A binding site made mostly of loops poses a particular chemical problem: its backbone groups and small polar side chains are well served by water, so a partner must replace each hydrogen bond it displaces while finding enough nonpolar surface to cover. The site considered here, on a phage tail protein from Escherichia coli, is of this kind, with a few aromatic rings set among serines, threonines and glycines.

The target sequence is: AQDATTAQKGIIQLSSATNGTSETLAATPKAVKAANDNAEKRLQKDQNGADIPGKDTFTKNIGACRAFGGSVSTTTGNWTTAQFIEWLDSQGAFNHPYWMCKGSWSYGNNKIITDTGCGNIHLAGAVIEVMGIKSAMTIRITTPTTSTGGGTTNAQFTYINHGTDYSPGWRRDYNSRNKPTASEIGAL

The starting design is an 88-residue helical minibinder: GDGDFGDDEFGANLPEPLKKRLEAMAASPDTDYKEARRQYRHLIKGALDGLMTRSDMAAQAKWVLKKYPNKITPEVRKNLEKLLKLLQ

Computed backbone of the complex, before any changes:
């Protein structure tokens, strides 16, 4: 009996190798299953990234920004700046060179930061941007047009903390919809 | 089970009964007091646009009822109370 080839019928030996290059051996179903099982361990095209097991770690490893988007609820009550920063840390905000979220539209379910020295920040509807690492951070908060619940409307806040070398804390930028009070400019 | 709200407590996954209630509220008359009106409409829009969780909606509805007890119409009060029932 002659050996089988791609051009002729014949006798052929089986191989369970999963990475062989022979054209004179036929693959067993065992080899095919092993190859298929290995393929199923890879990221699947039809999962479109859903099968990445550590998505926060993945984005960190490639240096990607992490926009959270949508609603983030911080629950009711007041925060100090320190509590706010610990919450950001718990959300993984410092795992990325840039991280962003938006407070949900619930004045009854979001915190107010009350120790800024330049106006309270109600996190409902606010955009929170975190840049840098925890030991050398810049945080920006943009508040929406509404002020309900004791926050400062139409405001841009910046928080800077580089540790003992430079830690000016919070500032609020005045703008066309958030002008300084007479007291803030010393006119009283 | 069937009462499990899971990790996707609304936002993009707004249950149909809640959506219908919120759409009816959107069509309803306003209350006159400016701040109460704004917060009532924020609840409706935020929920329909997927910007609020179940707990956000419940907290906002309760907050409006508590903050503006004499500044909302009986219709707005009833609408908020019906929404809270559905959120339980």
């Amino acid at each position: 009996a002659q050996d089988a080839t791609t051009a002729q019928k014949g006798i052929i030996q089986l191989s369970s190798a999963t990475n062989g290059t022979s054209e004179t051996l036929a693959a067993t179903p065992k080899a095919v299953k092993a190859a298929n099982d290995n393929a199923e361990k890879r990221l699947q095209k039809d999962q479109n990234g859903a099968d990445i097991p550590g998505k926060d770690t993945f984005t960190k490893n490639i240096g990607a920004c992490r926009a959270f988007g949508g609603s983030v609820s911080t629950t009711t009550g007041n925060w100090t700046t320190a509590q706010f920063i610990e919450w950001l840390d718990s959300q993984g905000a410092f795992n990325h060179p840039y991280w962003m979220c938006k407070g949900s539209w619930s004045y009854g379910n979001n915190k107010i930061i009350t120790d800024t020295g330049c106006g309270n920040i109600h996190l409902a509807g606010a955009v929170i941007e975190v840049m840098g690492i925890k030991s050398a951070m810049t945080i920006r908060i943009t508040t929406p047009t509404t002020s309900t619940g004791g926050g400062t409307t139409n405001a841009q806040f910046t928080y800077i903390n580089h540790g003992t070398d430079y830690s000016p804390g919070w500032r609020r930028d005045y703008n066309s919809r958030n002008k300084p009070t007479a007291s803030e400019i010393g006119a009283l | 089970g069937d009462g499990d709200f899971g990790d996707d407590e609304f936002g993009a996954n707004l249950p149909e009964p809640l959506k219908k209630r919120l759409e009816a509220m959107a069509a309803s008359p306003d209350t006159d007091y400016k701040e109460a009106r704004r917060q009532y409409r924020h609840l409706i829009k935020g929920a329909l646009d997927g910007l609020m969780t179940r707990s956000d909606m419940a907290a906002q509805a309760k907050w409006v009822l508590k903050k503006y007890p004499n500044k909302i119409t009986p219709e707005v009060r009833k609408n908020l109370e019906k929404l809270l029932k559905l959120l339980q």

None of these binders has been made or assayed, so all structures and effects on binding are predictions. In the starting model, the binder's second and third helices meet two target loops, one running from S104 to N109 and the other around T146 and T148. Each candidate carries mutations in the binder and is compared with the baseline, the best design up to that point.

The first candidate is R38L/Q39R/L51F/M52G. On helix 2, R38 rests against target T146, while Q39 lies against target Y107 and hydrogen-bonds to T148. In the following loop, L51 and M52 cover target W105, with M52 also reaching S106. The candidate comes out behind in the prediction and cannot be placed reliably on the target. Removing the methionine side chain may uncover the tryptophan, though any of the four mutations could contribute.

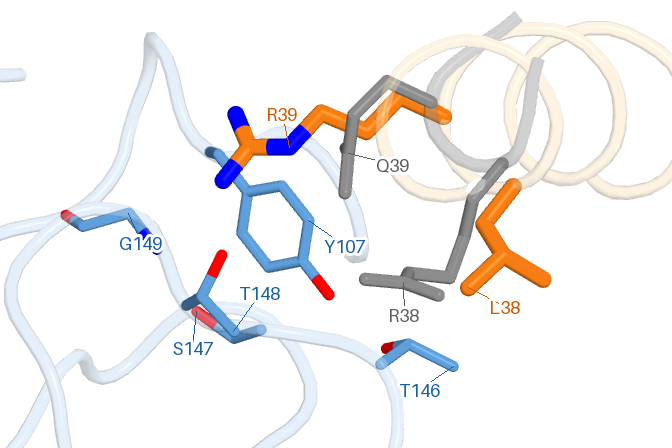
Q39R and R38L near target Y107 and T146 to G149, with old side chains in gray, new ones in orange and target residues in blue. Each close-up shows one of several predicted models, with close polar atoms joined by dashes; a bond that most other predictions lack is treated as absent in the text.

E35R/H42F/K45R alters helix 2, where E35 hydrogen-bonds to target T148, H42 sits against target W105 and T146, and K45 also meets that tryptophan. The modelled interaction gets weaker, and no dependable arrangement emerges. Plausibly the charge reversal at position 35, or the loss of the histidine's ring nitrogens, suits these polar loops poorly.

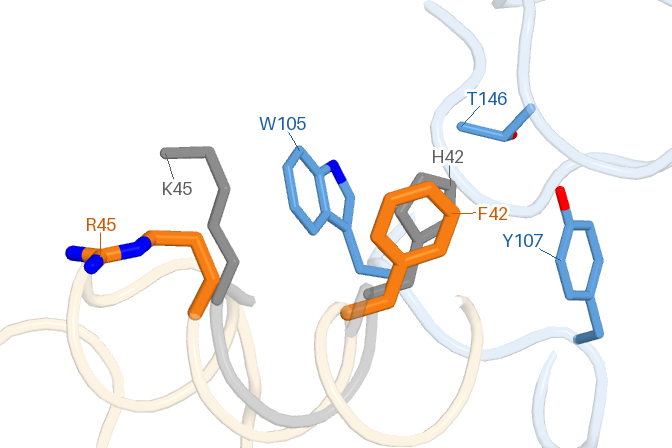
H42F and K45R beside target W105, Y107 and T146.

In K45R/L51T/Q60M, two neighbours of target W105 change along with Q60 on helix 3, which touches target S106 and hydrogen-bonds to the backbone of Y107. This set is predicted to diminish binding greatly, leaving the geometry uncertain. Methionine is about as long as glutamine but lacks its amide, so the hydrogen bond is a likely casualty.

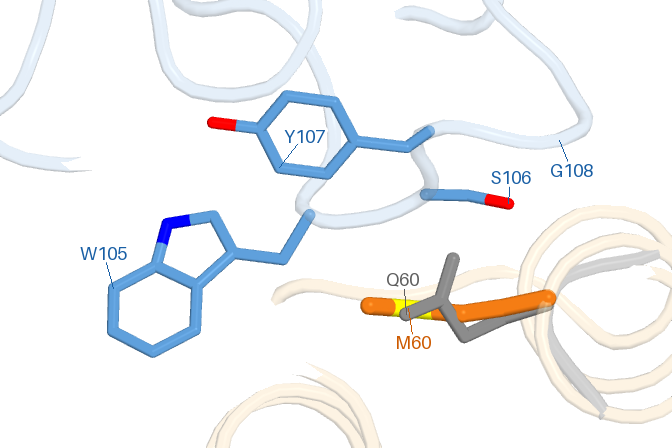
Q60M, overlaid on the baseline pose, with target W105 to G108.

R38K/L51V/W63K replaces the arginine next to target T146, the leucine on target W105, and the helix 3 tryptophan that lies across target Y107 and G108. It falls behind the starting design in the prediction, without a trustworthy pose. A glycine leaves the target backbone open to a flat ring, and a flexible, charged lysine is probably a poor cover for it, although W63K is not tested alone.

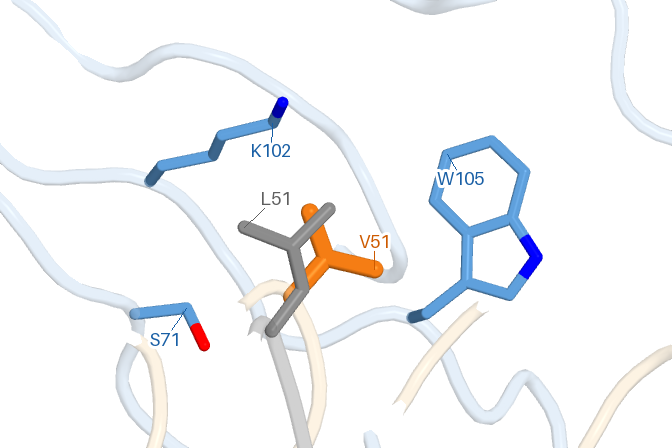
L51V with target S71, K102 and W105.

The next candidate is K20E/R38W/S55N/L83F. R38 touches target T146, and S55 on helix 3 hydrogen-bonds to target N109; K20 on helix 1 and L83 on helix 4 make no lasting contact. The combination is predicted to boost binding and becomes the baseline.

In a shifted pose, W38 lies against target Y107, T145 and S147 and hydrogen-bonds to T146, while N55 only grazes target N109. Binder Q60 gains a backbone hydrogen bond to target S106. In exchange, binder K45 leaves target W105, binder M52 leaves target S106, and binder D56 loses its hydrogen bond to target S73. The indole's broad contact may outweigh these losses, but the credit cannot be divided among the four mutations.

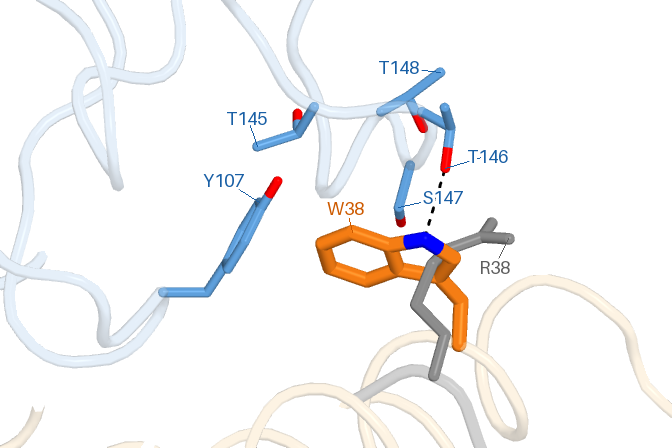
R38W among target Y107 and T145 to T148.

E35Y/H42D/Q60S/Y68W acts on this shifted interface. E35 now hydrogen-bonds to target S147, H42 and Q60 bond to the target backbone at W105 and Y107 respectively, and the binder's loop residue Y68 brushes target G149. The modelled interaction gets much weaker, and its structure is unresolved. Aspartate and serine are still polar, but they may be too short to reach the backbone groups their predecessors engage.

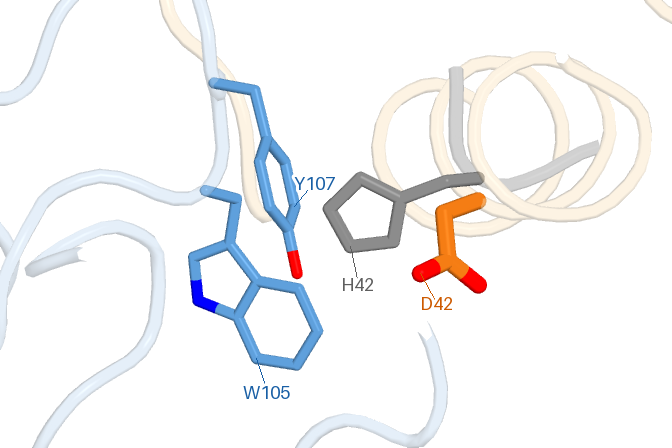
H42D, superimposed on the baseline pose, beside target W105 and Y107.

G3S adds a small side chain to the binder's N-terminal loop, where G3 makes glancing contact with target F68 and G69. The prediction is essentially level, and the baseline stays. S3 has no persistent contact with the target, which suggests that its hydroxyl finds no partner there.

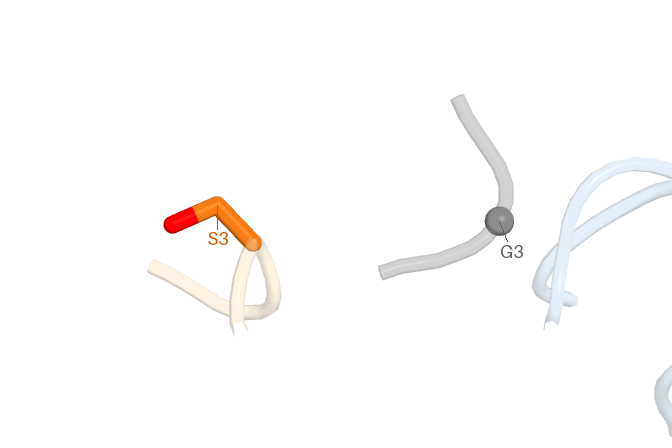
G3S, with the old binder laid onto the new pose and no target residue near enough to draw.

L51K places a charged residue where the loop leucine touches target W105. This single mutation comes out ahead in the prediction and is carried forward. K51 rests on the same tryptophan, so the contacts alone do not explain the gain. Lysine can lay its methylene groups along an indole while its ammonium group stays hydrated or engages the ring's π electrons, and either could help here.

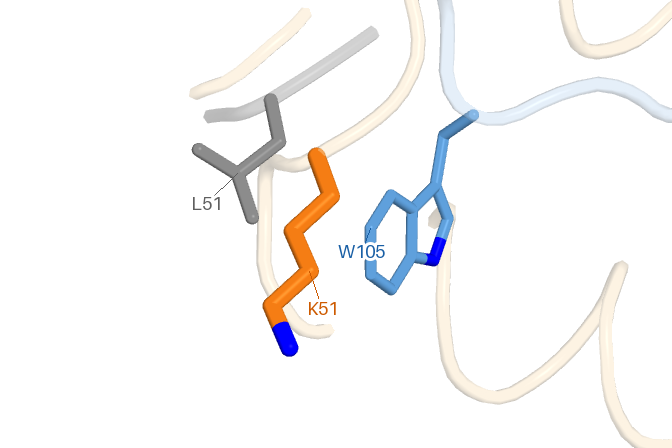
L51K next to target W105.

E35D/Q39I/D56F/A59M spans both contact helices. E35 is at this stage only just in reach of target T148, Q39 touches target Y107, and A59 sits against target G108. D56 hydrogen-bonds to target S104 and N109 and makes a backbone hydrogen bond with S106. Predicted binding drops sharply, and no reliable pose is found. Phenylalanine cannot replace the carboxylate's hydrogen bonds, and methionine may crowd the space that alanine fills.

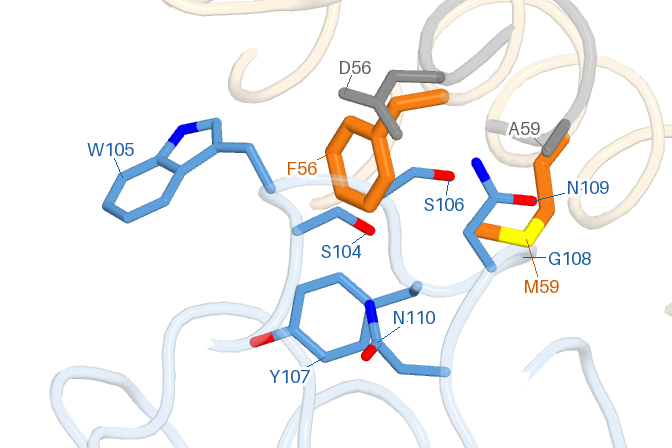
D56F and A59M, overlaid on the baseline pose, along target S104 to N110.

With D4Y/W38S/Q39I/Q60L, three binder residues around target Y107 change together: W38 and Q39 lie against it, and Q60 bonds to its backbone. D4, in the N-terminal loop, has no regular partner. The candidate comes out far behind in the prediction, with its placement in doubt. Stripping both ring contact and a hydrogen bond from the same tyrosine is a reasonable explanation.

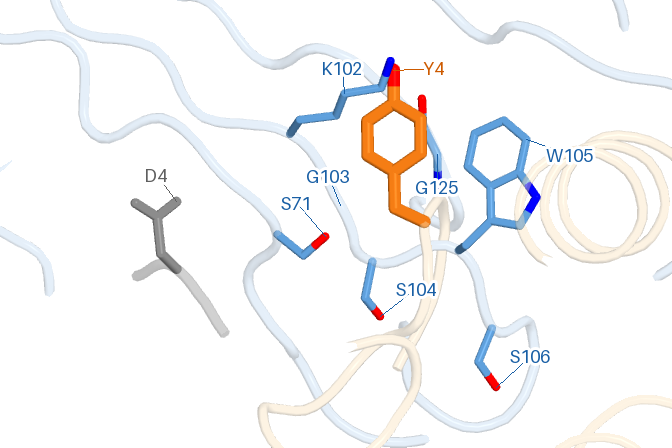
D4Y, placed on the baseline pose, with target S71, K102 to S106 and G125.

K51Q/M52V/D56Q changes the two loop residues on target W105 and the aspartate that links target S104 and N109. The computed interaction weakens greatly, and the new contacts cannot be assigned. Glutamine is longer than aspartate and uncharged, so it may fit that polar network badly; poorer coverage of the tryptophan could add to the cost.

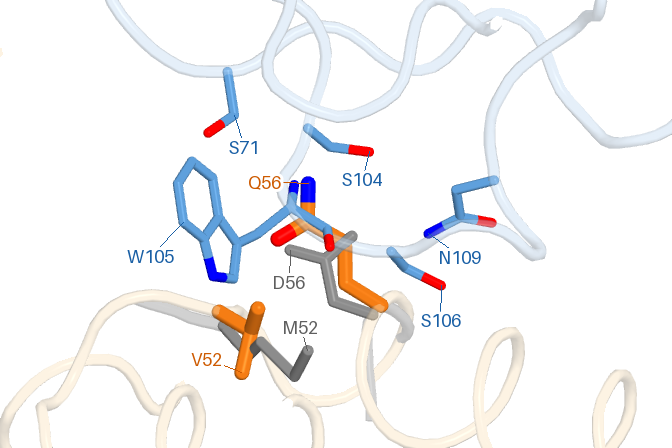
D56Q and M52V, superimposed on the baseline pose, near target S104, W105, S106 and N109.

D56T changes only that aspartate, with its hydrogen bonds to target S104, S106 and N109. The mutation is predicted to diminish binding. T56 touches target W105 and S106 but makes none of those bonds, and the binder shifts. Binder G1 gains a backbone hydrogen bond to target K102, W38 reaches target T146, and Q60 adds a hydrogen bond to target S106. Meanwhile binder K51, A59 and W63 lose contact with target W105, G108 and G149 respectively. The aspartate therefore appears to hold its neighbours in register, a role the new contacts do not make up for.

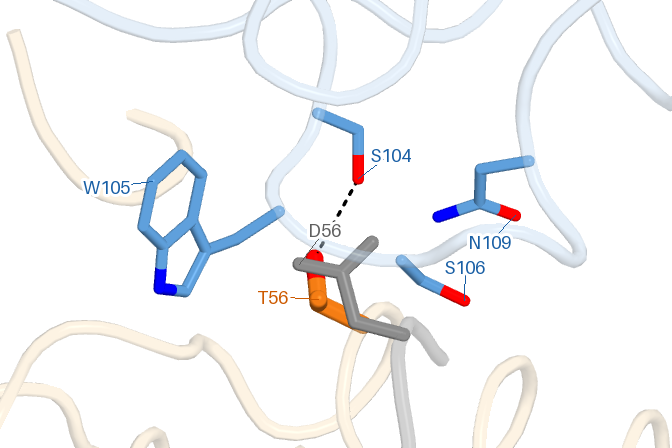
D56T with target S104, W105, S106 and N109.

Y33D/W38R/L86A restores the original arginine where W38 currently touches target Y107. Neither Y33, in a loop, nor L86, on helix 4, keeps in contact with the target. The modelled interaction gets stronger, making this candidate the baseline.

R38 now lies against target S147, as does Q39, and E35 gains hydrogen bonds to both the side chain and backbone of target T148. D33 and A86 remain outside the interface. Closer engagement of this target loop may account for the gain, though the outlying mutations could act indirectly. Since the exchange at position 38 accompanies a predicted improvement in each direction, neither residue can be called inherently superior.

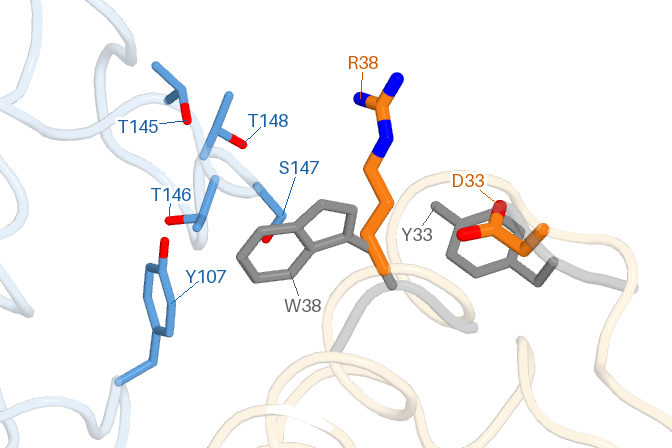
W38R and Y33D, shown with target Y107 and T145 to T148.

In D4E/L18I/N55S/W63Y, the main contact at stake is that of W63 with target Y107, G108 and G149. N55 skims target N109, while D4 and the helix 1 residue L18 have no stable partners on the target. The candidate comes out behind in the prediction. S55 still only skims target N109, and Y63 keeps target Y107 and G108 while hydrogen-bonding to the backbone of G149. However, binder E35 loses its own bond to that glycine's backbone, and R38 parts from target S147. The tyrosine may thus disturb more than it adds, although its effect is not isolated.

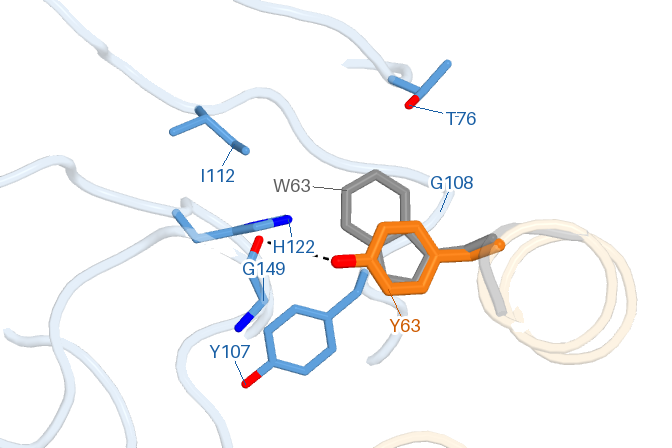
W63Y among target T76, Y107, G108, I112, H122 and G149.

D2W/Q39W/D56S/A59T involves the N-terminal salt bridge from D2 to target R66, and Q39, which touches target Y107 and hydrogen-bonds to S147. It also alters the polar network of D56 and the contact of A59 with target G108. A large loss of binding is predicted, with no credible pose. Removing two engaged carboxylates probably costs much, and the larger side chains at positions 39 and 59 may lack room.

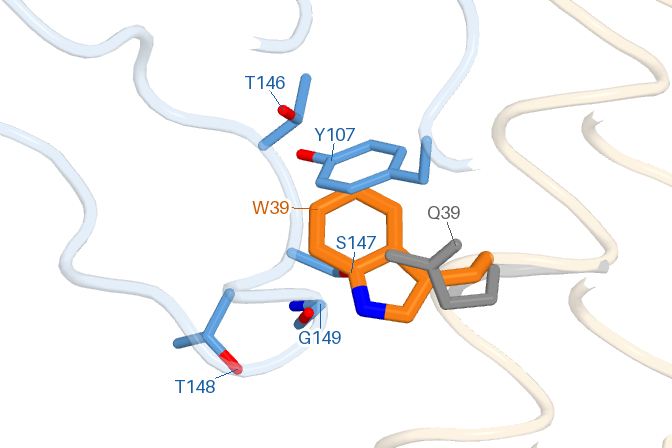
Q39W, overlaid on the baseline pose, near target Y107 and T146 to G149.

F5H/Q39W/H42W again replaces the glutamine next to target Y107 and S147. F5, in the N-terminal loop, rests on target F68 and V72, and H42 fits among target W105, Y107 and T146 while bonding to the tryptophan's backbone. The modelled interaction becomes far weaker, and the binder's position is uncertain. Two indoles a helical turn apart may overfill the space between the target loops, and histidine is a more polar match for the nonpolar patch under F5.

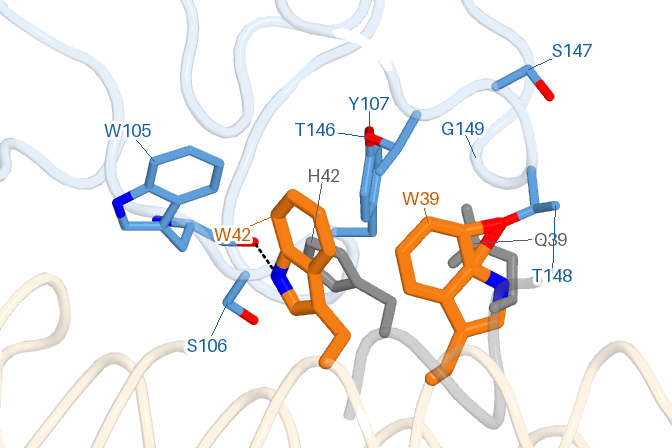
H42W and Q39W with target W105 to Y107 and T146 to G149.

The best design overall is the baseline established by Y33D/W38R/L86A. It differs from the start by K20E/Y33D/L51K/S55N/L83F/L86A, comes out far ahead of it in the prediction, and has a confidently modelled interface.

Its sequence is: GDGDFGDDEFGANLPEPLKERLEAMAASPDTDDKEARRQYRHLIKGALDGKMTRNDMAAQAKWVLKKYPNKITPEVRKNLEKFLKALQ

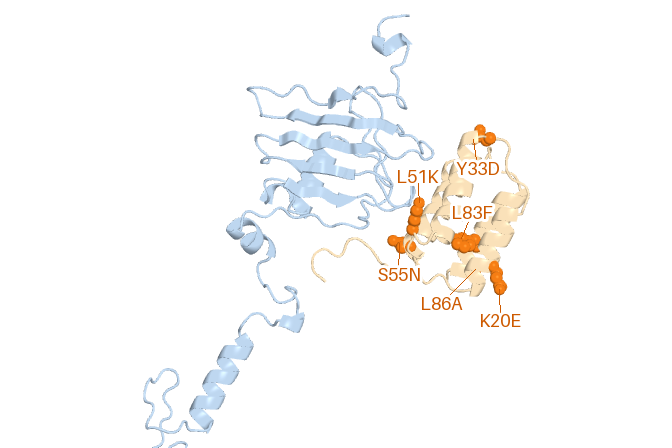
The final complex, with the target in pale blue, the binder in pale orange and side chains that differ from the start as orange spheres.

The predictions favor a binder that meets the target's S104 to N109 loop with precisely placed polar groups: aspartate at position 56 for target S104 and N109, histidine at 42 for the backbone of target W105, and glutamine at 60 for the backbone of target Y107. Around these, they favor long side chains against target W105 (lysine at 51 and methionine at 52), a small alanine at 59 opposite target G108, and a broad tryptophan at 63. Binder E35 and Q39 supply hydrogen bonds to the target's S147 to G149 stretch, position 38 accommodates arginine or tryptophan, and D2 and F5 add a salt bridge and nonpolar contact from the N-terminal loop.

The preferences for D56 and K51 rest on single mutations, while the rest are inferred from contacts and combined changes. On that evidence, the predictions disfavor replacing the central hydrogen-bonding residues, even with other polar ones, adding bulk at positions 39, 42 or 59, and shrinking the side chains at 52 or 63.